# Shaping a minibinder against a DUF1285 domain

A lone tryptophan sat in one of the loops of this site, which also took in leucine-rich helices and short strands bearing polar and charged side chains. The target was a DUF1285 domain-containing protein from Alteromonadaceae, and the binder was a helical miniprotein of 65 residues.

Target sequence: MDLGKLTQQLTDASPTRQLPPVDKWDPPFCGDMNLVIKSSGQWWHEGTPFTRAKLVSLFSSVLKKEGDAYFLVTPVEKIGIQVEDVPFVIVDWRFEKEALIVKTQIGDEVEIGPDHPIELRPFAAENADAEGATPLVPYCLIRRNLWARLHQNVMYQWAEIATPTSTEKGNELLIKSKQYTFSLGVF

Starting binder: MSSEEISEDLEMIRELVKIIMTRVRKTGADPETSVKFLLYLLMLLIGKKKVEYYLKEIEKMIEEQ

The two are predicted to dock like this:
């Protein structure tokens, strides 16, 4: 790929967010990098914390998930990295009118709704010795197929504002974002 | 551009280069491909216009020899 095409792709990729079009590239897989996104949402390179916000934002902008594996992708190569759970963690939230807006540890903001849905998933509490049951935690789709897990503090905050409701599944804690309703789980 | 902005950009570029070079040394990743990967990331980091400006300045310096 010549420099002119590379520069053009950067300019046209995401006019509002300036995200590169990683899904449009099919470069060769060129091995791994010792880069880990921990379950906490911290980034680690070569076994030490990697905390430069602009560099974290840069690498997250070229992040792609294929199946269960994660990669940094450019037009010239695809490099494997490790993600312990999901690449993002929701650390803050607010209502704007009736829209529930969430913010990730790297600063992405999305409105929870049909385009950014909530799913309850088991989270790596396998060490918690539940008798065949793992606690369910809310996850939110951030972009493409990249997800965020709700931070435990946000879970506590949402539990206090949720509406207890009797449903077919039992007693659920429900929250609305405009016309979109989701569950924090059955209690 | 202020002196502080240039210094912060340089530190980020240095760290990015260190990350790419560490991968080349530890995994034997192809050096030419790694340079291209680095250049693409630099264009994302500092922007197309700034990269083009510096390239033109370098070309002028080479032609003056």
């Amino acid at each position: 790929m010549d420099l002119g095409k590379l520069t053009q792709q950067l300019t046209d990729a995401s006019p509002t967010r300036q995200l590169p079009p990683v899904d449009k590239w099919d470069p060769p897989f060129c091995g791994d990098m010792n880069l880990v996104i921990k379950s906490s949402g911290q980034w680690w390179h070569e076994g030490t914390p990697f905390t430069r916000a602009k560099l974290v934002s840069l690498f997250s902008s070229v992040l792609k998930k294929e199946g269960d594996a994660y990669f940094l992708v450019t037009p010239v190569e695809k490099i494997g990295i490790q993600v312990e759970d999901v690449p993002f963690v929701i650390v803050d939230w607010r209502f704007e009118k009736e829209a529930l807006i969430v913010k990730t540890q790297i600063g992405d903001e999305v409105e929870i709704g049909p385009d950014h849905p909530i799913e309850l998933r088991p989270f790596a509490a396998e060490n918690a010795d539940a008798e065949g049951a793992t606690p369910l935690v809310p996850y939110c789709l951030i972009r493409r197929n990249l997800w965020a897990r709700l931070h435990q503090n946000v879970m506590y905050q949402w539990a206090e504002i949720a509406t207890p409701t009797s449903t077919e599944k039992g007693n659920e804690l429900l929250i609305k974002s405009k016309q979109y309703t989701f569950s924090l789980g059955v209690f | 551009m202020s002196s502080e902005e240039i210094s912060e950009d340089l530190e980020m570029i240095r760290e990015l280069v260190k990350i790419i070079m560490t991968r080349v040394r530890k995994t034997g990743a192809d050096p030419e491909t790694s340079v291209k990967f680095l250049l693409y990331l630099l264009m994302l980091l500092i922007g197309k216009k700034k990269v083009e400006y510096y390239l033109k300045e370098i070309e002028k310096m080479i032609e003056e020899q």

All structures here were modeled, and the effects on binding were estimated from them without any experimental test. Mutations always refer to the binder.

## The Cys30 loop and the Leu58 patch

The first mutant combined R23K and S34T, and the prediction was reduced binding. In the binder's first helix, Arg23 had hydrogen-bonded to the backbone of target Cys30 and Asp32, lain against Met33 and Ile79, and formed a salt bridge with Glu77. Lysine kept the salt bridge and the nonpolar contacts but lost the hydrogen bonds. Position 34 made no steady contact as serine or threonine. The lost bonds were the likelier cause, although the mutations were not separated.

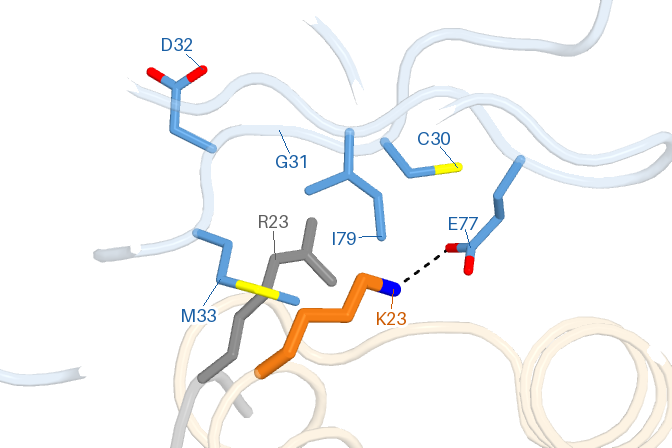
R23K beside target Cys30, Asp32 and Glu77, with the old side chain gray, the new one orange and target residues blue. Only one of the repeated predictions is pictured each time, with dashes for its possible hydrogen bonds; a bond that most other predictions lack is treated as absent in the text.

With L44V, predicted binding held steady. Leu44, in the second helix, had touched target Leu10, Pro20 and Leu58. The shorter valine lost Pro20 but kept the leucines, which apparently sufficed. The starting design remained the best so far.

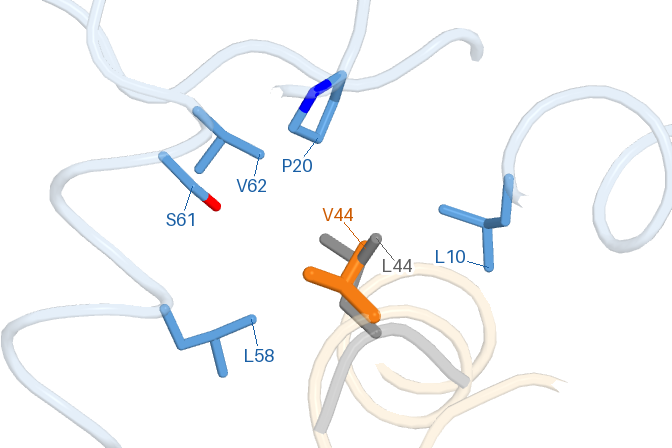
L44V among target Leu10, Pro20 and Leu58.

The R23H mutant was predicted to engage the target less strongly than the best design so far. Histidine kept the hydrogen bond to target Cys30 and touched Gly31 and Ile79, but lost Asp32, Met33 and the Glu77 salt bridge. Shorter and usually neutral, it probably could not link the loop to the acid as arginine had.

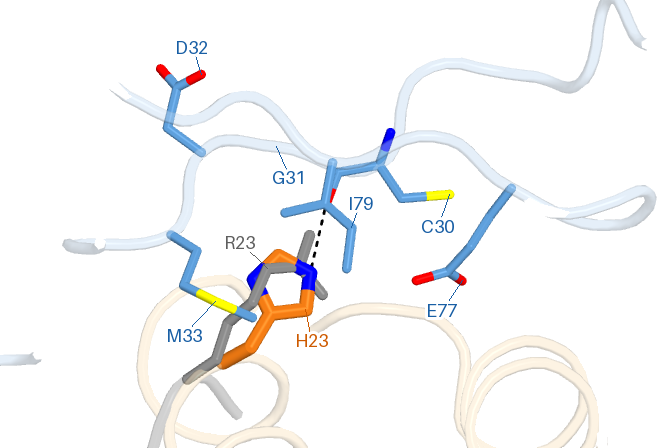
R23H near target Cys30, Gly31, Glu77 and Ile79.

R23A, when placed in the best design so far, shifted predicted binding unfavorably. Alanine retained only the contact with target Met33, and binder Thr27 now met Cys30 and Gly31. All three replacements had also cost binder Lys26 its close contact with target Glu46. Arginine stayed, presumably because its long, branched tip supplied charge and backbone hydrogen bonds together.

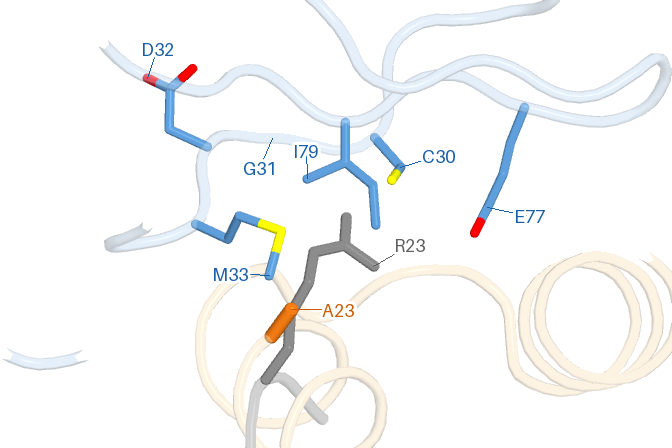
R23A beside target Cys30, Asp32, Met33 and Glu77.

## The rim of the interface

For K49E, the call was no change in predicted binding. Position 49, in the third helix, had no steady target contact with either side chain, so the reversed charge probably had little to act on.

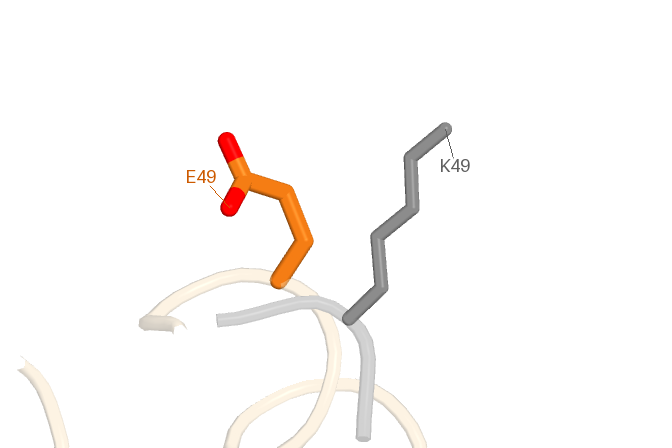
K49E, with no target residue close enough to be drawn.

With K48R, modeled binding stayed about the same. Lys48 had rested against target Thr7, and arginine did likewise, preserving both the contact and the positive charge.

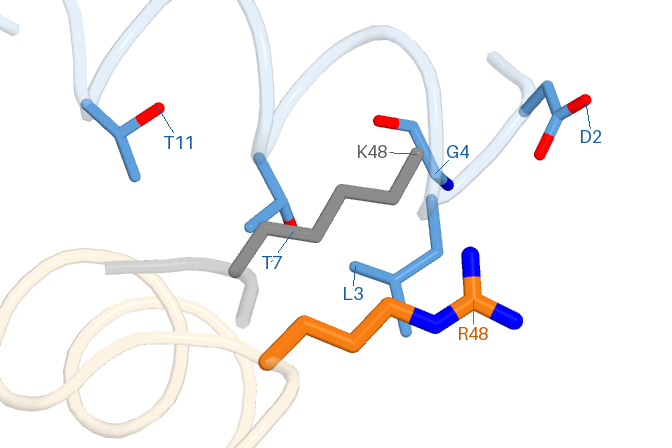
K48R near target Leu3, Thr7 and Thr11.

The S7E mutant was expected to bind about as strongly as the best design so far. Neither serine nor glutamate at this first-helix position found a steady partner on the target. None of these rim mutations was carried forward.

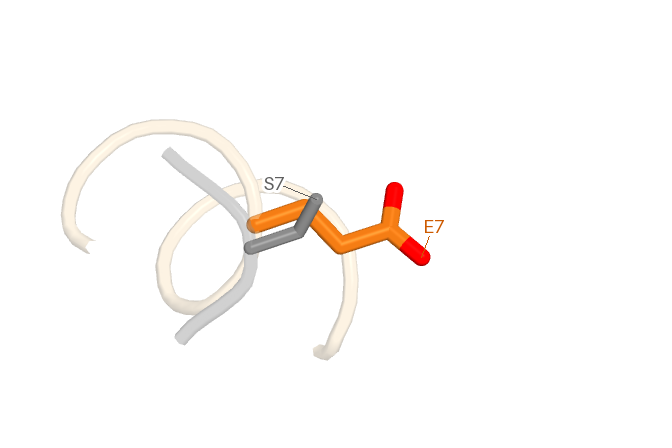
S7E, with no target residue near enough to appear.

## The face from Arg52 to Phe59

M12N, introduced into the starting design, shifted predicted binding favorably. Met12, in the first helix, had lain against target Arg52, Lys54 and Leu55. Asparagine gave up that packing for a hydrogen bond to Arg52, while binder Leu41 gained contact with target Val62. That last contact had also appeared in neutral mutants, so the better explanation seemed to be that a small polar amide suited this charged spot. This mutant became the best design so far.

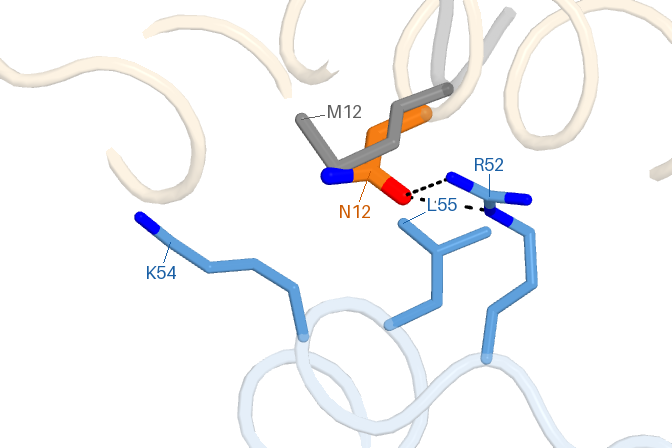
M12N beside target Arg52, Lys54 and Leu55.

L16M with Y53F came next, and the predicted result was weaker binding. Leu16 had nestled against target Leu58 and Phe59, whereas methionine touched Leu55 instead. Position 53, in the third helix, made no steady contact before or after. Branched leucine may have filled the hydrophobic patch better, but an effect of Y53F on the binder's fold could not be excluded.

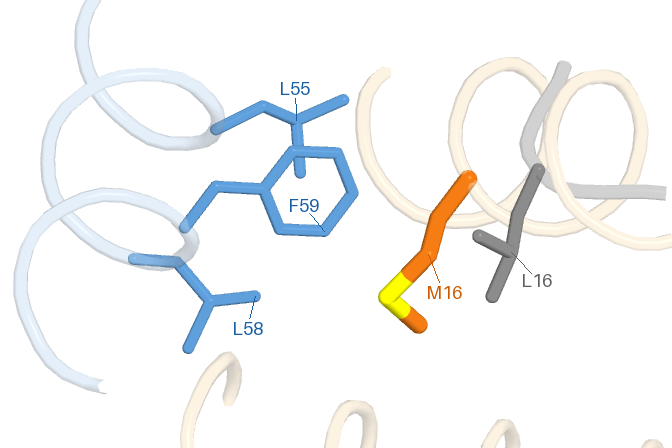
L16M against target Leu55, Leu58 and Phe59.

With E11P and I19Q, predicted binding weakened sharply, and the model could not place the binder reliably. Glu11 had formed a salt bridge with target Arg52, and Ile19 had sat among Met33, His45, Phe50 and Phe59. Proline tends to disrupt a helix, and glutamine brought a polar group to a largely nonpolar pocket. Either could have been responsible, and neither was kept.

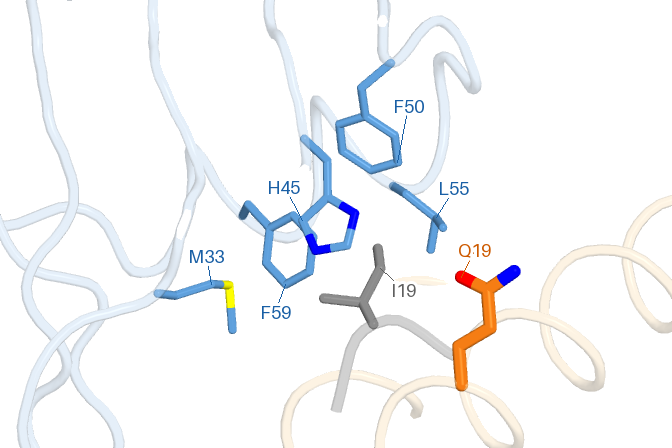
I19Q, laid onto the earlier design's pose, among target Met33, His45, Phe50 and Phe59.

## Thr74, Glu77, Lys54 and the target's amino terminus

The mutant carrying F37S and L45R was predicted to engage the target far more strongly than the best design so far. Both positions lay in the second helix. Phe37 had covered target Thr74, Val76, Glu77 and Ile79. Serine stayed close to Thr74 and Glu77 and hydrogen-bonded to them, plausibly satisfying polar groups that the ring could only cover.

Arg45 kept the contacts of Leu45 with target Lys54 and Leu58, lost Leu55, and brought a positive charge close to Lys54, which is normally unfavorable. Meanwhile, binder Glu8 gained a salt bridge to Lys54, and binder Val35 reached target Met1. The serine offered the simpler explanation, but neither mutation was tried alone. Both joined M12N in the new best design so far.

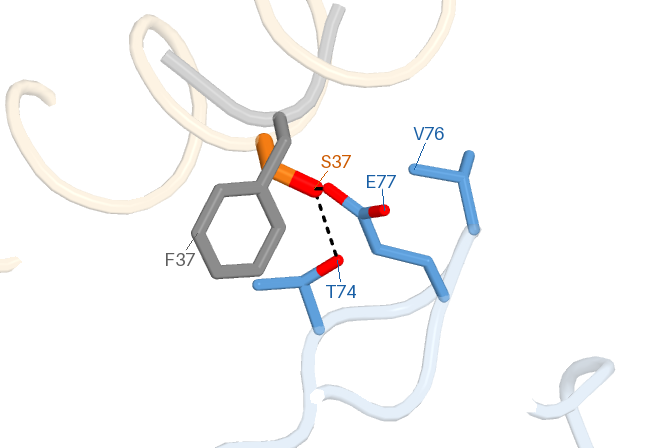
F37S near target Thr74, Val76 and Glu77, with the old binder laid onto the new pose.

E8D, when placed in that design, left predicted binding where it was. The shorter aspartate no longer lay along target Lys54 but preserved the salt bridge, so the extra length of glutamate appeared dispensable.

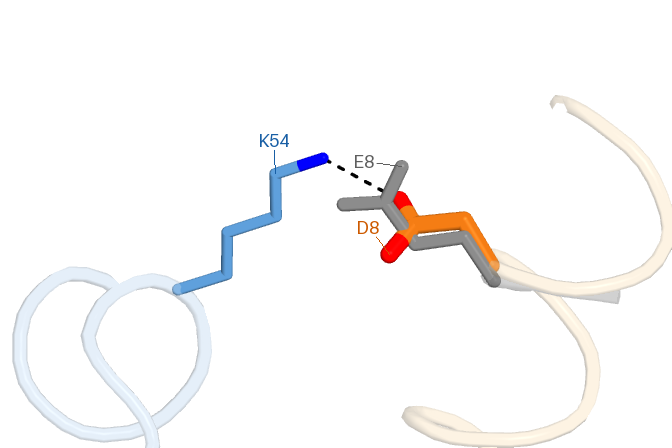
E8D beside target Lys54.

For P31T, the prediction was essentially unchanged binding. Pro31, in the second helix, had only grazed target Met1. Threonine made fuller contact, and binder Glu32 also reached Met1. Chain ends are often mobile, which may explain why these additions counted for little.

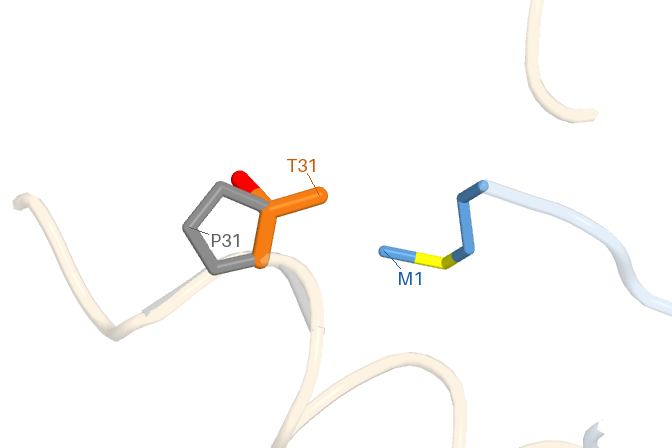
P31T beside target Met1.

With E8L and I62V, computed binding held steady. Leucine replaced the Glu8 salt bridge with nonpolar contacts to target Lys54 and Leu55, and binder Arg45 no longer sat near Lys54. In the third helix, valine only brushed target Leu3, which Ile62 had contacted fully. Gains and losses may have cancelled, but the salt bridge did not seem indispensable. The best design so far was unchanged.

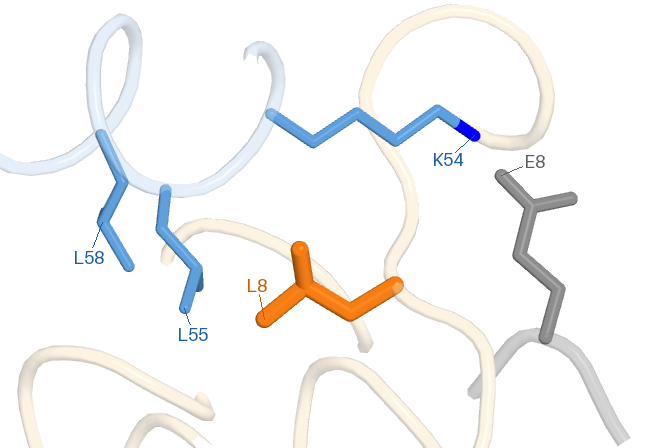
E8L near target Lys54, Leu55 and Leu58, with the old binder laid onto the new pose.

The mutant with S34K and S37R was predicted to bind far less strongly than the best design so far, and no trustworthy binding pose emerged. Ser34 had been at the fringe of target Glu77, while Ser37 had hydrogen-bonded to Thr74 and Glu77. Although a nearby acid might seem to invite positive charges, these long side chains may have crowded the site, which binder Arg23 already served. Their separate effects remained unknown.

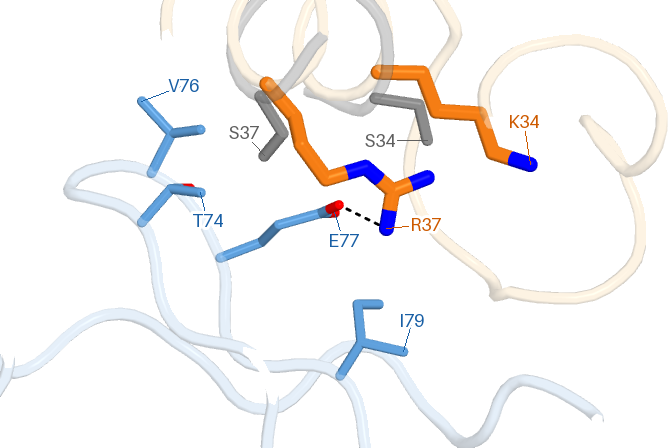
S37R and S34K near target Thr74, Val76, Glu77 and Ile79.

L44V, placed this time in the design with Asn12, Ser37 and Arg45, left predicted binding about where it was. Leucine and valine both contacted target Pro20 and Leu58, again suggesting tolerance for a smaller aliphatic side chain. Leucine was retained.

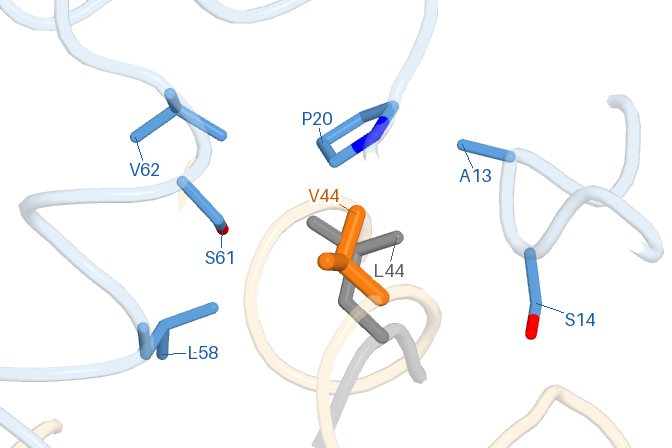
L44V near target Pro20, Leu58 and Val62.

## The whole interface

The best design overall carried M12N, F37S and L45R. Its interface was modeled with confidence, and it was predicted to bind far better than the starting design.

Final binder: MSSEEISEDLENIRELVKIIMTRVRKTGADPETSVKSLLYLLMLRIGKKKVEYYLKEIEKMIEEQ

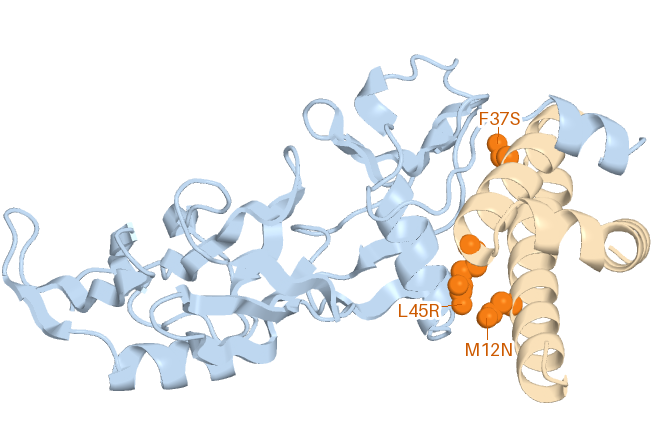
The final complex, with the target pale blue, the binder pale orange and side chains that differ from the start shown as orange spheres.

The predictions favored a hydrophobic center bordered by well-matched polar groups. Binder Leu16, Ile19, Leu41 and Leu44 covered the target surface around Phe50, Leu55, Leu58 and Phe59, with valine also acceptable at 44. Binder Tyr40 met the site's tryptophan, Trp25, and the third helix covered target Leu3, although Tyr40 and Leu41 were never varied.

Among the polar positions, the models preferred arginine at 23 to link the target's Cys30 loop with Glu77, and asparagine at 12 to hydrogen-bond with Arg52. They also preferred serine at 37, facing Thr74 and Glu77, in combination with arginine at 45. Binder positions 7, 8, 31, 48, 49 and 62 tolerated the substitutions tried without predicted gain. The predictions argued against lysine, histidine or alanine at 23, and against three pairings: methionine at 16 with phenylalanine at 53, proline at 11 with glutamine at 19, and long basic side chains at both 34 and 37.